The target is an AAA+ ATPase domain-containing protein.

Target sequence: MTSKRVGVRSLREELPEVLREVSETGQPVTVTRHGQPMATIVPGVPAPLSARPRIIALTSLKGGVGKTTLTMHLAAAIAQTGEAVVVLDADEEVSALRWQQHAQAEGVTLPFRVQAADRNSLMRQARQLAQAGQTVVIDTPPNNREVLKSAATVADVVLVPVLPTGMDIDRLATTLELLADLEAALPRFNYAIVLNRFDARKGMAHEANAALNSHPRLETVVRSLSAYEKVFGGSPTELAQFREIWEEILGAMGGPA

Starting nanobody, numbered sequentially along the chain: QVQLQESGGGLVQPGGSLRLSCAASGDTFRIYAMGWYRQAPGHQRELVAVKNNDGDTKYTESVKGRFTISRDNARKMVYLQMNSLKPEDTAVYYCNADVRNSPSGRGISYNYWGQGTQVTVSS

Computed backbone of the complex, before any changes:
């Protein structure tokens, strides 16, 4: 393998072009003096793959997996770090919007706002909010392939909640097939499975947890807590597991310095 | 980032054999799995074969017994030996790397793709 070479005297006049070429191609350039190597210009150390993910989508393969509860708690945990957060409610039942409306009626202030989205505007809305400095958490409908694809196309990471009670060979195979179809259609698809409603007292929950270790998944699980059942229309307060989820996402994507 | 470069595609008669190669470069220490997908005209890209760091393999049903995936982890290479080729195997074949924040297979999956190499099986 032969690296490109440039003399020290020539480098002074050629430096902008040399730096551009190294940056764009990734090929090192050896600097020589009197034919002897002195130094090598290498591409700058890339910033972590993403300095901070801006768009997170929660998608479900079926209803009833607790996606809206996860969405609202994740948004609250992100907001706790001082980030401006918007939840985009693309769910047909508008559950996140109803949560916000109920909170407002009870005088409860959420640490983020919820905004409606539809399939025709979802990607544009998410991009515009992210460009404006917002962190966007998208709540998608179950079983709507067009919205799921739109969210997956725009998201920096897609979280896929699953329940330990829904794990069997046929259902697992169906879940994996759908994720593979998304991977095939979306070359930049980044995802992780999140185990929800984990109850350590149940043997089948441990079996489901172990089965997921061979698949892309977060190490953080969301435990089954009664506080999650009672919180609709209130401010999410049981945030410890969701701070862990956010920290795990940041670490996977390079995280803040 | 991970860059992938395929080679070894071409034209072959039915019943023939080809061996595809893919070299990974860049930030390759976080690669959890490497594999091959294919896309025929008018079809979605589909999995052909994948092999993870633990040596576990998965094949789509239509290629079992005919195709063999292998990896050279030291050289960051993945290979697909394709025997008993059929016209139905005609497609663009893509190398894939599944990058995770841990080589043990946990964490968020980031998928990287090669440019593709054409395999054509015709009589």
């Amino acid at each position: 393998m032969t690296s490109k070479r440039v003399g020290v005297r020539s480098l002074r006049e050629e430096l902008p072009e040399v730096l551009r070429e190294v940056s764009e191609t990734g090929q090192p350039v050896t600097v020589t003096r009197h034919g002897q190597p002195m130094a090598t210009i290498v591409p700058g150390v890339p910033a972590p793959l993403s300095a901070r993910p801006r768009i997170i989508a929660l998608t479900s393969l079926k209803g009833g997996v607790g996606k809206t509860t996860l969405t609202m708690h994740l948004a609250a945990a992100i907001a706790q770090t001082g980030e401006a957060v918007v939840v985009l409610d693309a769910d047909e039942e508008v559950s996140a919007l109803r949560w916000q409306q109920h909170a407002q009626a009870e005088g409860v202030t959420l640490p983020f706002r919820v905004q409606a989205a539809d399939r025709n505007s979802l990607m544009r809305q998410a991009r515009q909010l992210a460009q404006a400095g917002q962190t966007v958490v998208i709540d998608t409908p179950p079983n709507n392939r067009e919205v799921l694809k739109s969210a997956a196309t725009v998201a920096d990471v897609v979280l896929v909640p699953v329940l330990p009670t829904g794990m069997d060979i046929d259902r697992l195979a169906t879940t994996l097939e759908l994720l593979a179809d998304l991977e095939a259609a979306l070359p930049r698809f980044n995802y992780a499975i999140v185990l929800n409603r984990f109850d350590a007292r149940k043997g089948m929950a441990h079996e489901a947890n172990a089965a997921l270790n061979s698949h892309p998944r977060l190490e953080t699980v969301v435990r089954s807590l009664s506080a999650y059942e009672k919180v609709f229309g209130g401010s999410p307060t049981e945030l410890a597991q969701f701070r862990e989820i956010w920290e795990e996402i940041l670490g996977a994507m390079g995280g803040p310095a | 980032q991970v860059q992938l470069q395929e080679s070894g595609g071409g034209l072959v008669q039915p019943g023939g054999s080809l061996r595809l190669s893919c070299a990974a470069s860049g930030d390759t220490f976080r690669i959890y799995a490497m594999g091959w997908y294919r896309q025929a005209p008018g079809h979605q890209r589909e999995l052909v074969a994948v092999k993870n760091n633990d040596g576990d393999t998965k094949y789509t049903e239509s290629v079992k017994g005919r195709f063999t995936i292998s990896r050279d982890n030291a050289r960051k290479m993945v290979y697909l030996q394709m025997n008993s080729l059929k016209p139905e195997d005609t497609a663009v074949y893509y190398c894939n790397a599944d990058v995770r924040n841990s080589p043990s297979g946990r964490g968020i999956s980031y998928n990287y793709w090669g440019q593709g190499t054409q395999v054509t099986v015709s009589s």

Every structure and binding outcome here is a computational prediction, and none comes from an assay.

What does I108Y do? The binder's Ile108, in CDR3, sits among the target's Val157, Asn190, Tyr191, Ala192, Leu218, Ile249 and Ala252. The mutant ranks worse, so Ile stays. No reliable pose emerges, perhaps because this largely hydrophobic pocket has little room for a phenol ring.

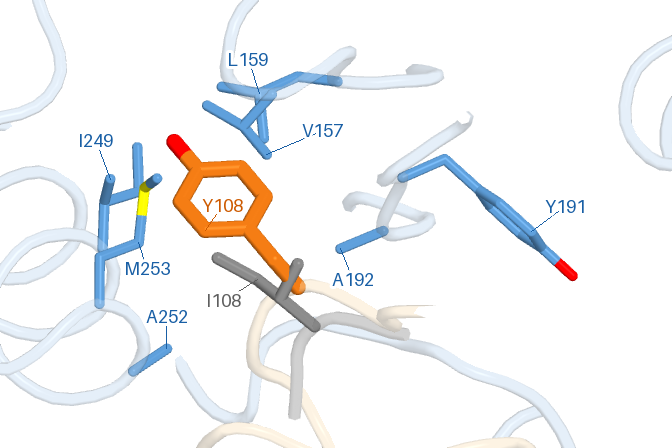
I108Y near the target's Val157, Ala192 and Ile249, with the old side chain gray, the new one orange and target residues blue. The close-ups each come from a single predicted structure, whose polar contacts are dashed; the text follows the consensus of the predictions, so the two can differ.

Next door, the binder's Ser109 forms a backbone hydrogen bond with the target's Tyr191 and rests against that residue and Pro216. How does S109R fare? Predicted affinity increases, and this becomes the current lead. Arg keeps those contacts and adds a salt bridge to the target's Glu183. A larger polar side chain seems to suit the spot, though the charge need not be the reason.

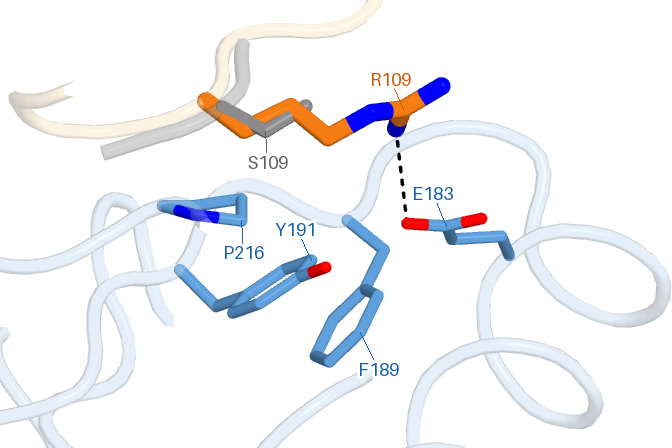
S109R beside the target's Glu183, Tyr191 and Pro216.

With the binder's Arg109 now touching the target's Glu183, Tyr191 and Pro216, what follows from R109Y? The mutant is predicted to bind far more weakly, and Arg remains. The complex cannot be modelled with confidence; a broad, rigid ring may disturb the backbone pairing.

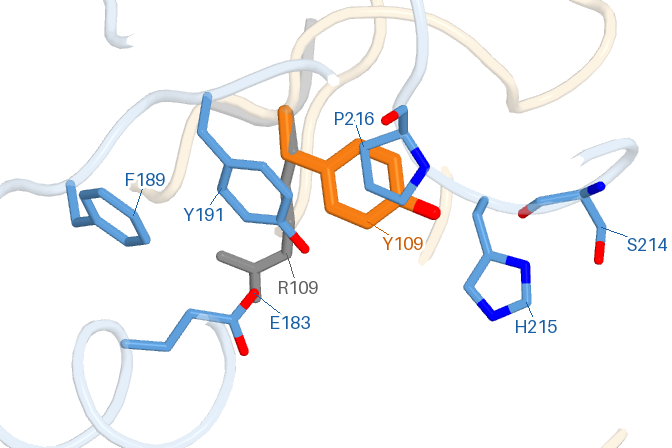
R109Y near the target's Glu183, Tyr191 and Pro216.

What about G105H/G107P? In the binder's CDR3, Gly105 only grazes the target's Ser214, His215 and Pro216, while Gly107 hydrogen-bonds backbone to backbone with the target's Arg217. The pair ranks far worse and is dropped, with no dependable pose. Proline lacks an amide hydrogen and restricts the backbone, making it a suspect, but the two edits cannot be separated.

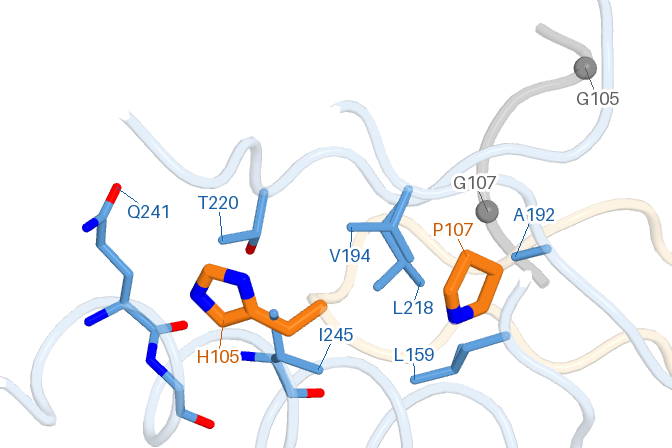
G105H/G107P with the target's Ala192, Leu218 and Thr220.

How does I108M play out, where the binder's Ile108 nestles against the target's Val157, Leu218, Ile249 and their neighbours? Predicted affinity decreases sharply, and Ile is kept. The pose is uncertain. Methionine is hydrophobic too, so the pocket probably also selects for shape, favoring a compact, branched side chain over a long, flexible one.

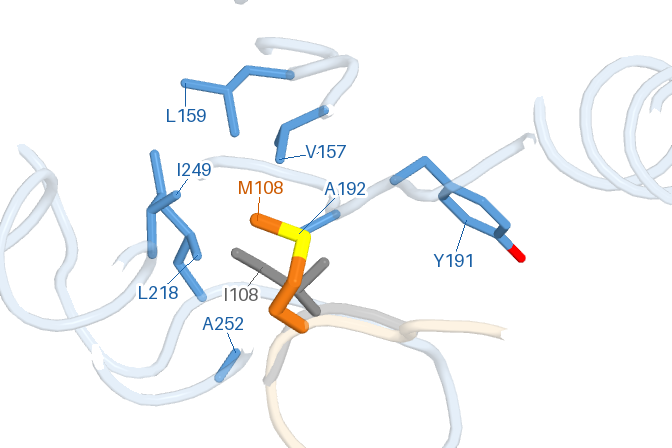
I108M among the target's Val157, Leu218 and Ile249.

The binder's Asn101, also in CDR3, leans on Ala252 in a target helix. What comes of N101S? The mutant is predicted to bind more tightly and takes over as the current lead. Ser touches the same alanine, and the pose shifts. A smaller side chain may let the loop settle differently, but the contacts give no clear explanation.

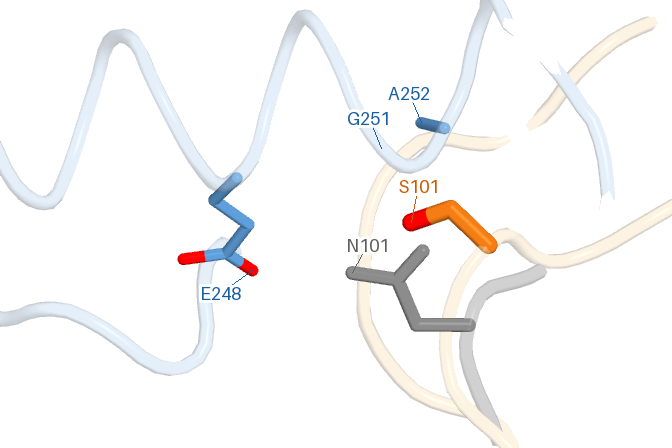
N101S beside the target's Glu248 and Ala252.

What is the effect of N53S/Y110F? The binder's Asn53, in CDR2, has no lasting contact with the target, while its Tyr110, in CDR3, lies against the target's Asn190, Ala252 and Met253. Predicted affinity increases greatly, and both edits are carried forward.

Ser53 makes no lasting contact either, and Phe110 keeps the same partners. The binder's Arg45 and Arg100 gain hydrogen bonds to the backbone of the target's Ala184 and Ser214, respectively, while its Ile108 loses touch with Tyr191. Shedding a hydroxyl may suit the nonpolar patch under Phe110, but neither edit can be credited alone.

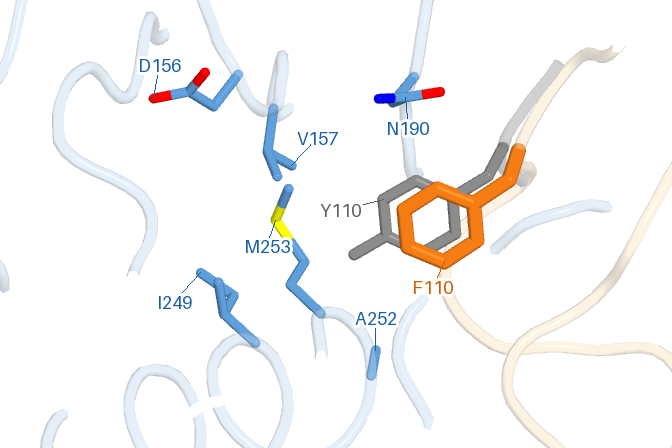
Y110F against the target's Asn190, Ala252 and Met253.

The binder's Arg100, in CDR3, now bonds to the backbone of the target's Ser214 and rests on Pro216, and the binder's Asn111 touches the target's Glu183. Where does R100M/N111W land? It ranks far worse and is set aside. No trustworthy pose is found. Met cannot replace arginine's hydrogen bond and Trp adds considerable bulk, so either could be responsible.

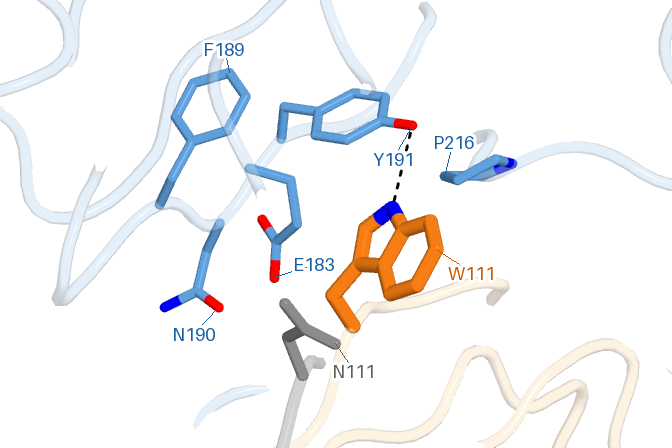
N111W near the target's Glu183, Phe189 and Asn190.

What happens with G107V, at the binder glycine that pairs with the backbone of the target's Arg217? The edit is predicted to impair binding severely, so Gly stays. The model finds no convincing placement. This close approach probably needs glycine's small size or its unusual backbone freedom.

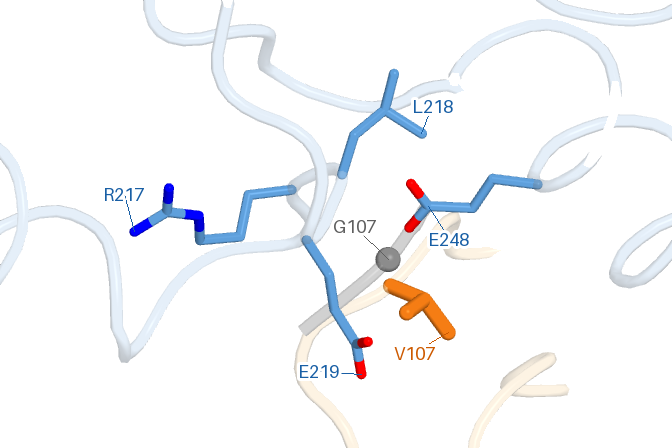
G107V beside the target's Arg217, Leu218 and Glu219.

The binder's Arg109 has its salt bridge to the target's Glu183 and its contacts with Tyr191 and Pro216. How does R109N compare? Predicted affinity is essentially unchanged, and the current lead keeps Arg. Asn loses the salt bridge but preserves the backbone bond and both other contacts. Elsewhere, the binder's Trp113 meets the target's Ala184, and the binder's Asp98 comes near the like-charged Glu183. The salt bridge therefore appears dispensable, at least in this background.

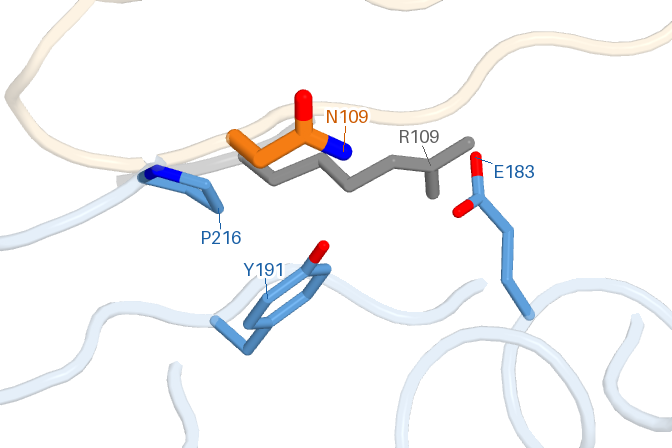
R109N with the target's Glu183, Tyr191 and Pro216.

In the current lead, the binder's Ile108 contacts the target's Val157, Ala192, Leu218 and Ile249. What does I108V change? The mutant ranks about level, and Ile is retained. Val's only clear contact is with the target's Ala252. It shares isoleucine's branched, nonpolar character, which may be why it is tolerated, though the contacts do not explain the tie.

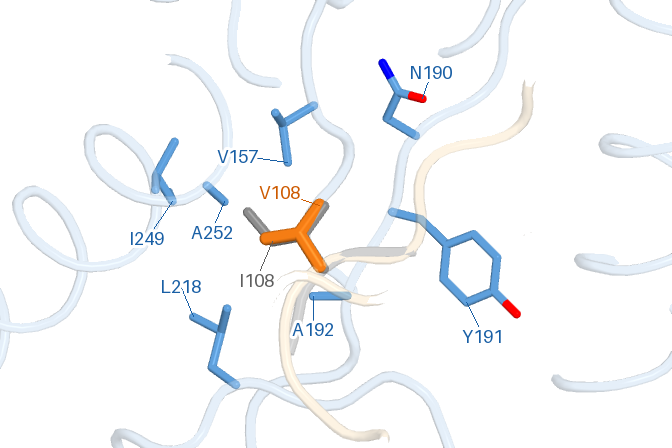
I108V among the target's Val157, Leu218, Ile249 and Ala252.

And I108Y in this newer background, with the binder's Ile108 seated against the same four target residues? It is predicted to bind much more weakly and is discarded. Again the pose is unreliable, suggesting that the edits adopted since have made no room for a ring.

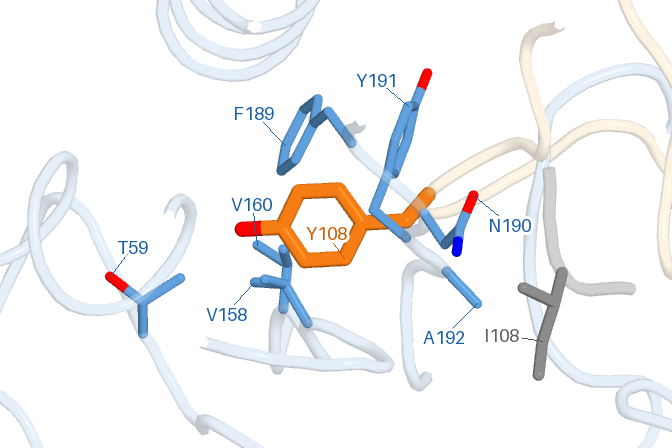
I108Y near the target's Asn190, Tyr191 and Ala192.

The binder's Ser104, in CDR3, hydrogen-bonds to the target's Glu219. What results from S104T? Predicted binding holds steady, and Ser stays. Thr makes the same bond, and the binder's Phe110 picks up a contact with the target's Leu49. Both side chains offer a hydroxyl, and the extra methyl seems to matter little.

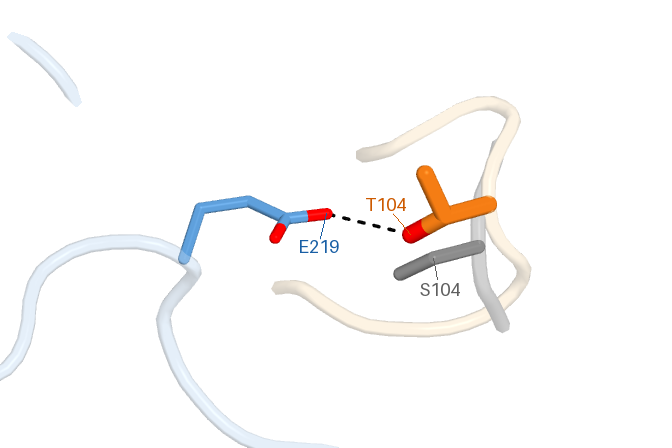
S104T beside the target's Glu219.

How does R100W do, given the binder's Arg100 contacts with the target's Ser214 backbone and Pro216? Predicted affinity decreases steeply, so Arg is kept. Trp lies against the target's Ser214, His215 and Pro216, but the hydrogen bond is gone, and the binder's Ser102 no longer touches the target's Glu219. Aromatic packing apparently cannot substitute for a long, flexible donor here.

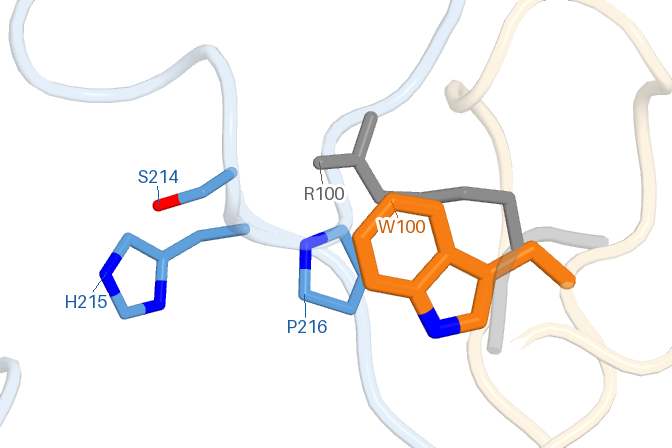
R100W against the target's Ser214, His215 and Pro216.

What does N111D bring, where the binder's Asn111, in CDR3, touches the target's Glu183? It is predicted to improve binding and becomes the current lead. Asp contacts the target's Arg188 and Phe189, hydrogen-bonds to the Phe189 backbone and uses its own backbone to bond with Asn190. The binder's Arg109 also gains a bond to the Phe189 backbone. The negative charge may steer the side chain away from Glu183 and toward these new partners.

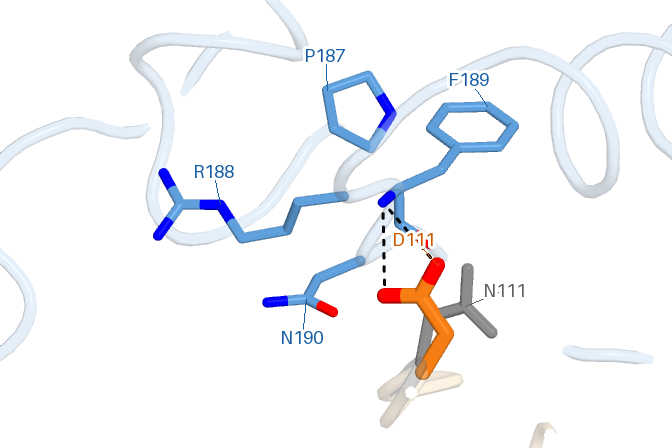
N111D beside the target's Arg188, Phe189 and Asn190.

The binder's Ser101 rests on the target's Ala252, and its Gly107 pairs with the target's Arg217. How does S101T/G107A turn out? It ranks far worse, and neither edit is kept. Although each adds just a methyl group, no credible pose remains. The valine result casts suspicion on position 107, but Thr101 may contribute.

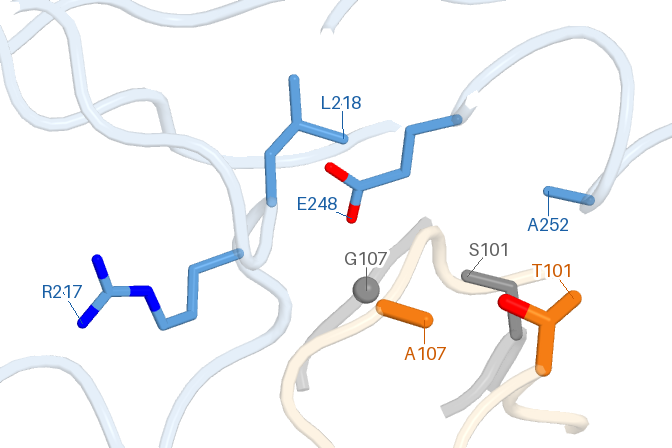
S101T/G107A near the target's Arg217, Leu218 and Ala252.

What of I108T, in the pocket where the binder's Ile108 meets the target's Val157, Ala192, Leu218 and Ile249? The mutant is predicted to bind far more weakly, leaving Ile in place. Its pose is not dependable. Thr has nearly the shape of the tolerated Val, so the likely cost is burying a hydroxyl among nonpolar side chains.

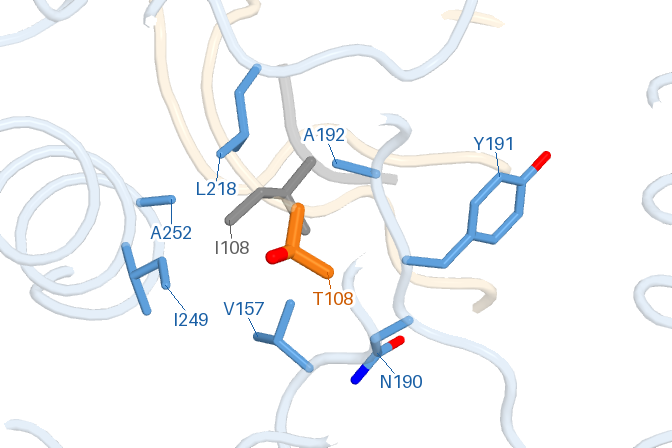
I108T among the target's Val157, Ala192, Leu218 and Ile249.

The best design overall carries N53S/N101S/S109R/Y110F/N111D. It ranks far better than the start, and its interface is predicted with confidence.

Final sequence: QVQLQESGGGLVQPGGSLRLSCAASGDTFRIYAMGWYRQAPGHQRELVAVKNSDGDTKYTESVKGRFTISRDNARKMVYLQMNSLKPEDTAVYYCNADVRSSPSGRGIRFDYWGQGTQVTVSS

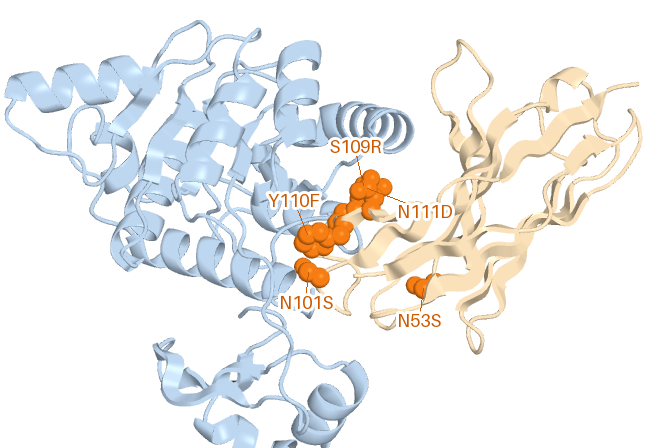
The final complex, with the target pale blue, the binder pale orange and the side chains that differ from the start as orange spheres.

For this target, the predictions favor a CDR3 that pairs its backbone with the target's Arg217 and Tyr191, through binder positions 107 and 109, and fills the hydrophobic pocket between them. On the binder, that means Gly at 107, a compact, branched, nonpolar residue such as Ile or Val at 108, and a polar one such as Arg or Asn at 109.

Around this core, they favor Arg100 reaching the target's Ser214 backbone, a small Ser101 against the target's Ala252, and Asp111 beside the target's Arg188 and Phe189. Phe110 covers the target's Ala252 and Met253, though it was only tested together with Ser53. The binder's Ser102, Ser104 and Arg106 engage the target's Glu219, with Thr equally acceptable at 104, while framework Tyr37 and Arg45 meet the target's Ala184.

The predictions argue against replacing the binder's Gly107, against aromatic rings at 100, 108 or 109, and against a long or polar side chain at 108.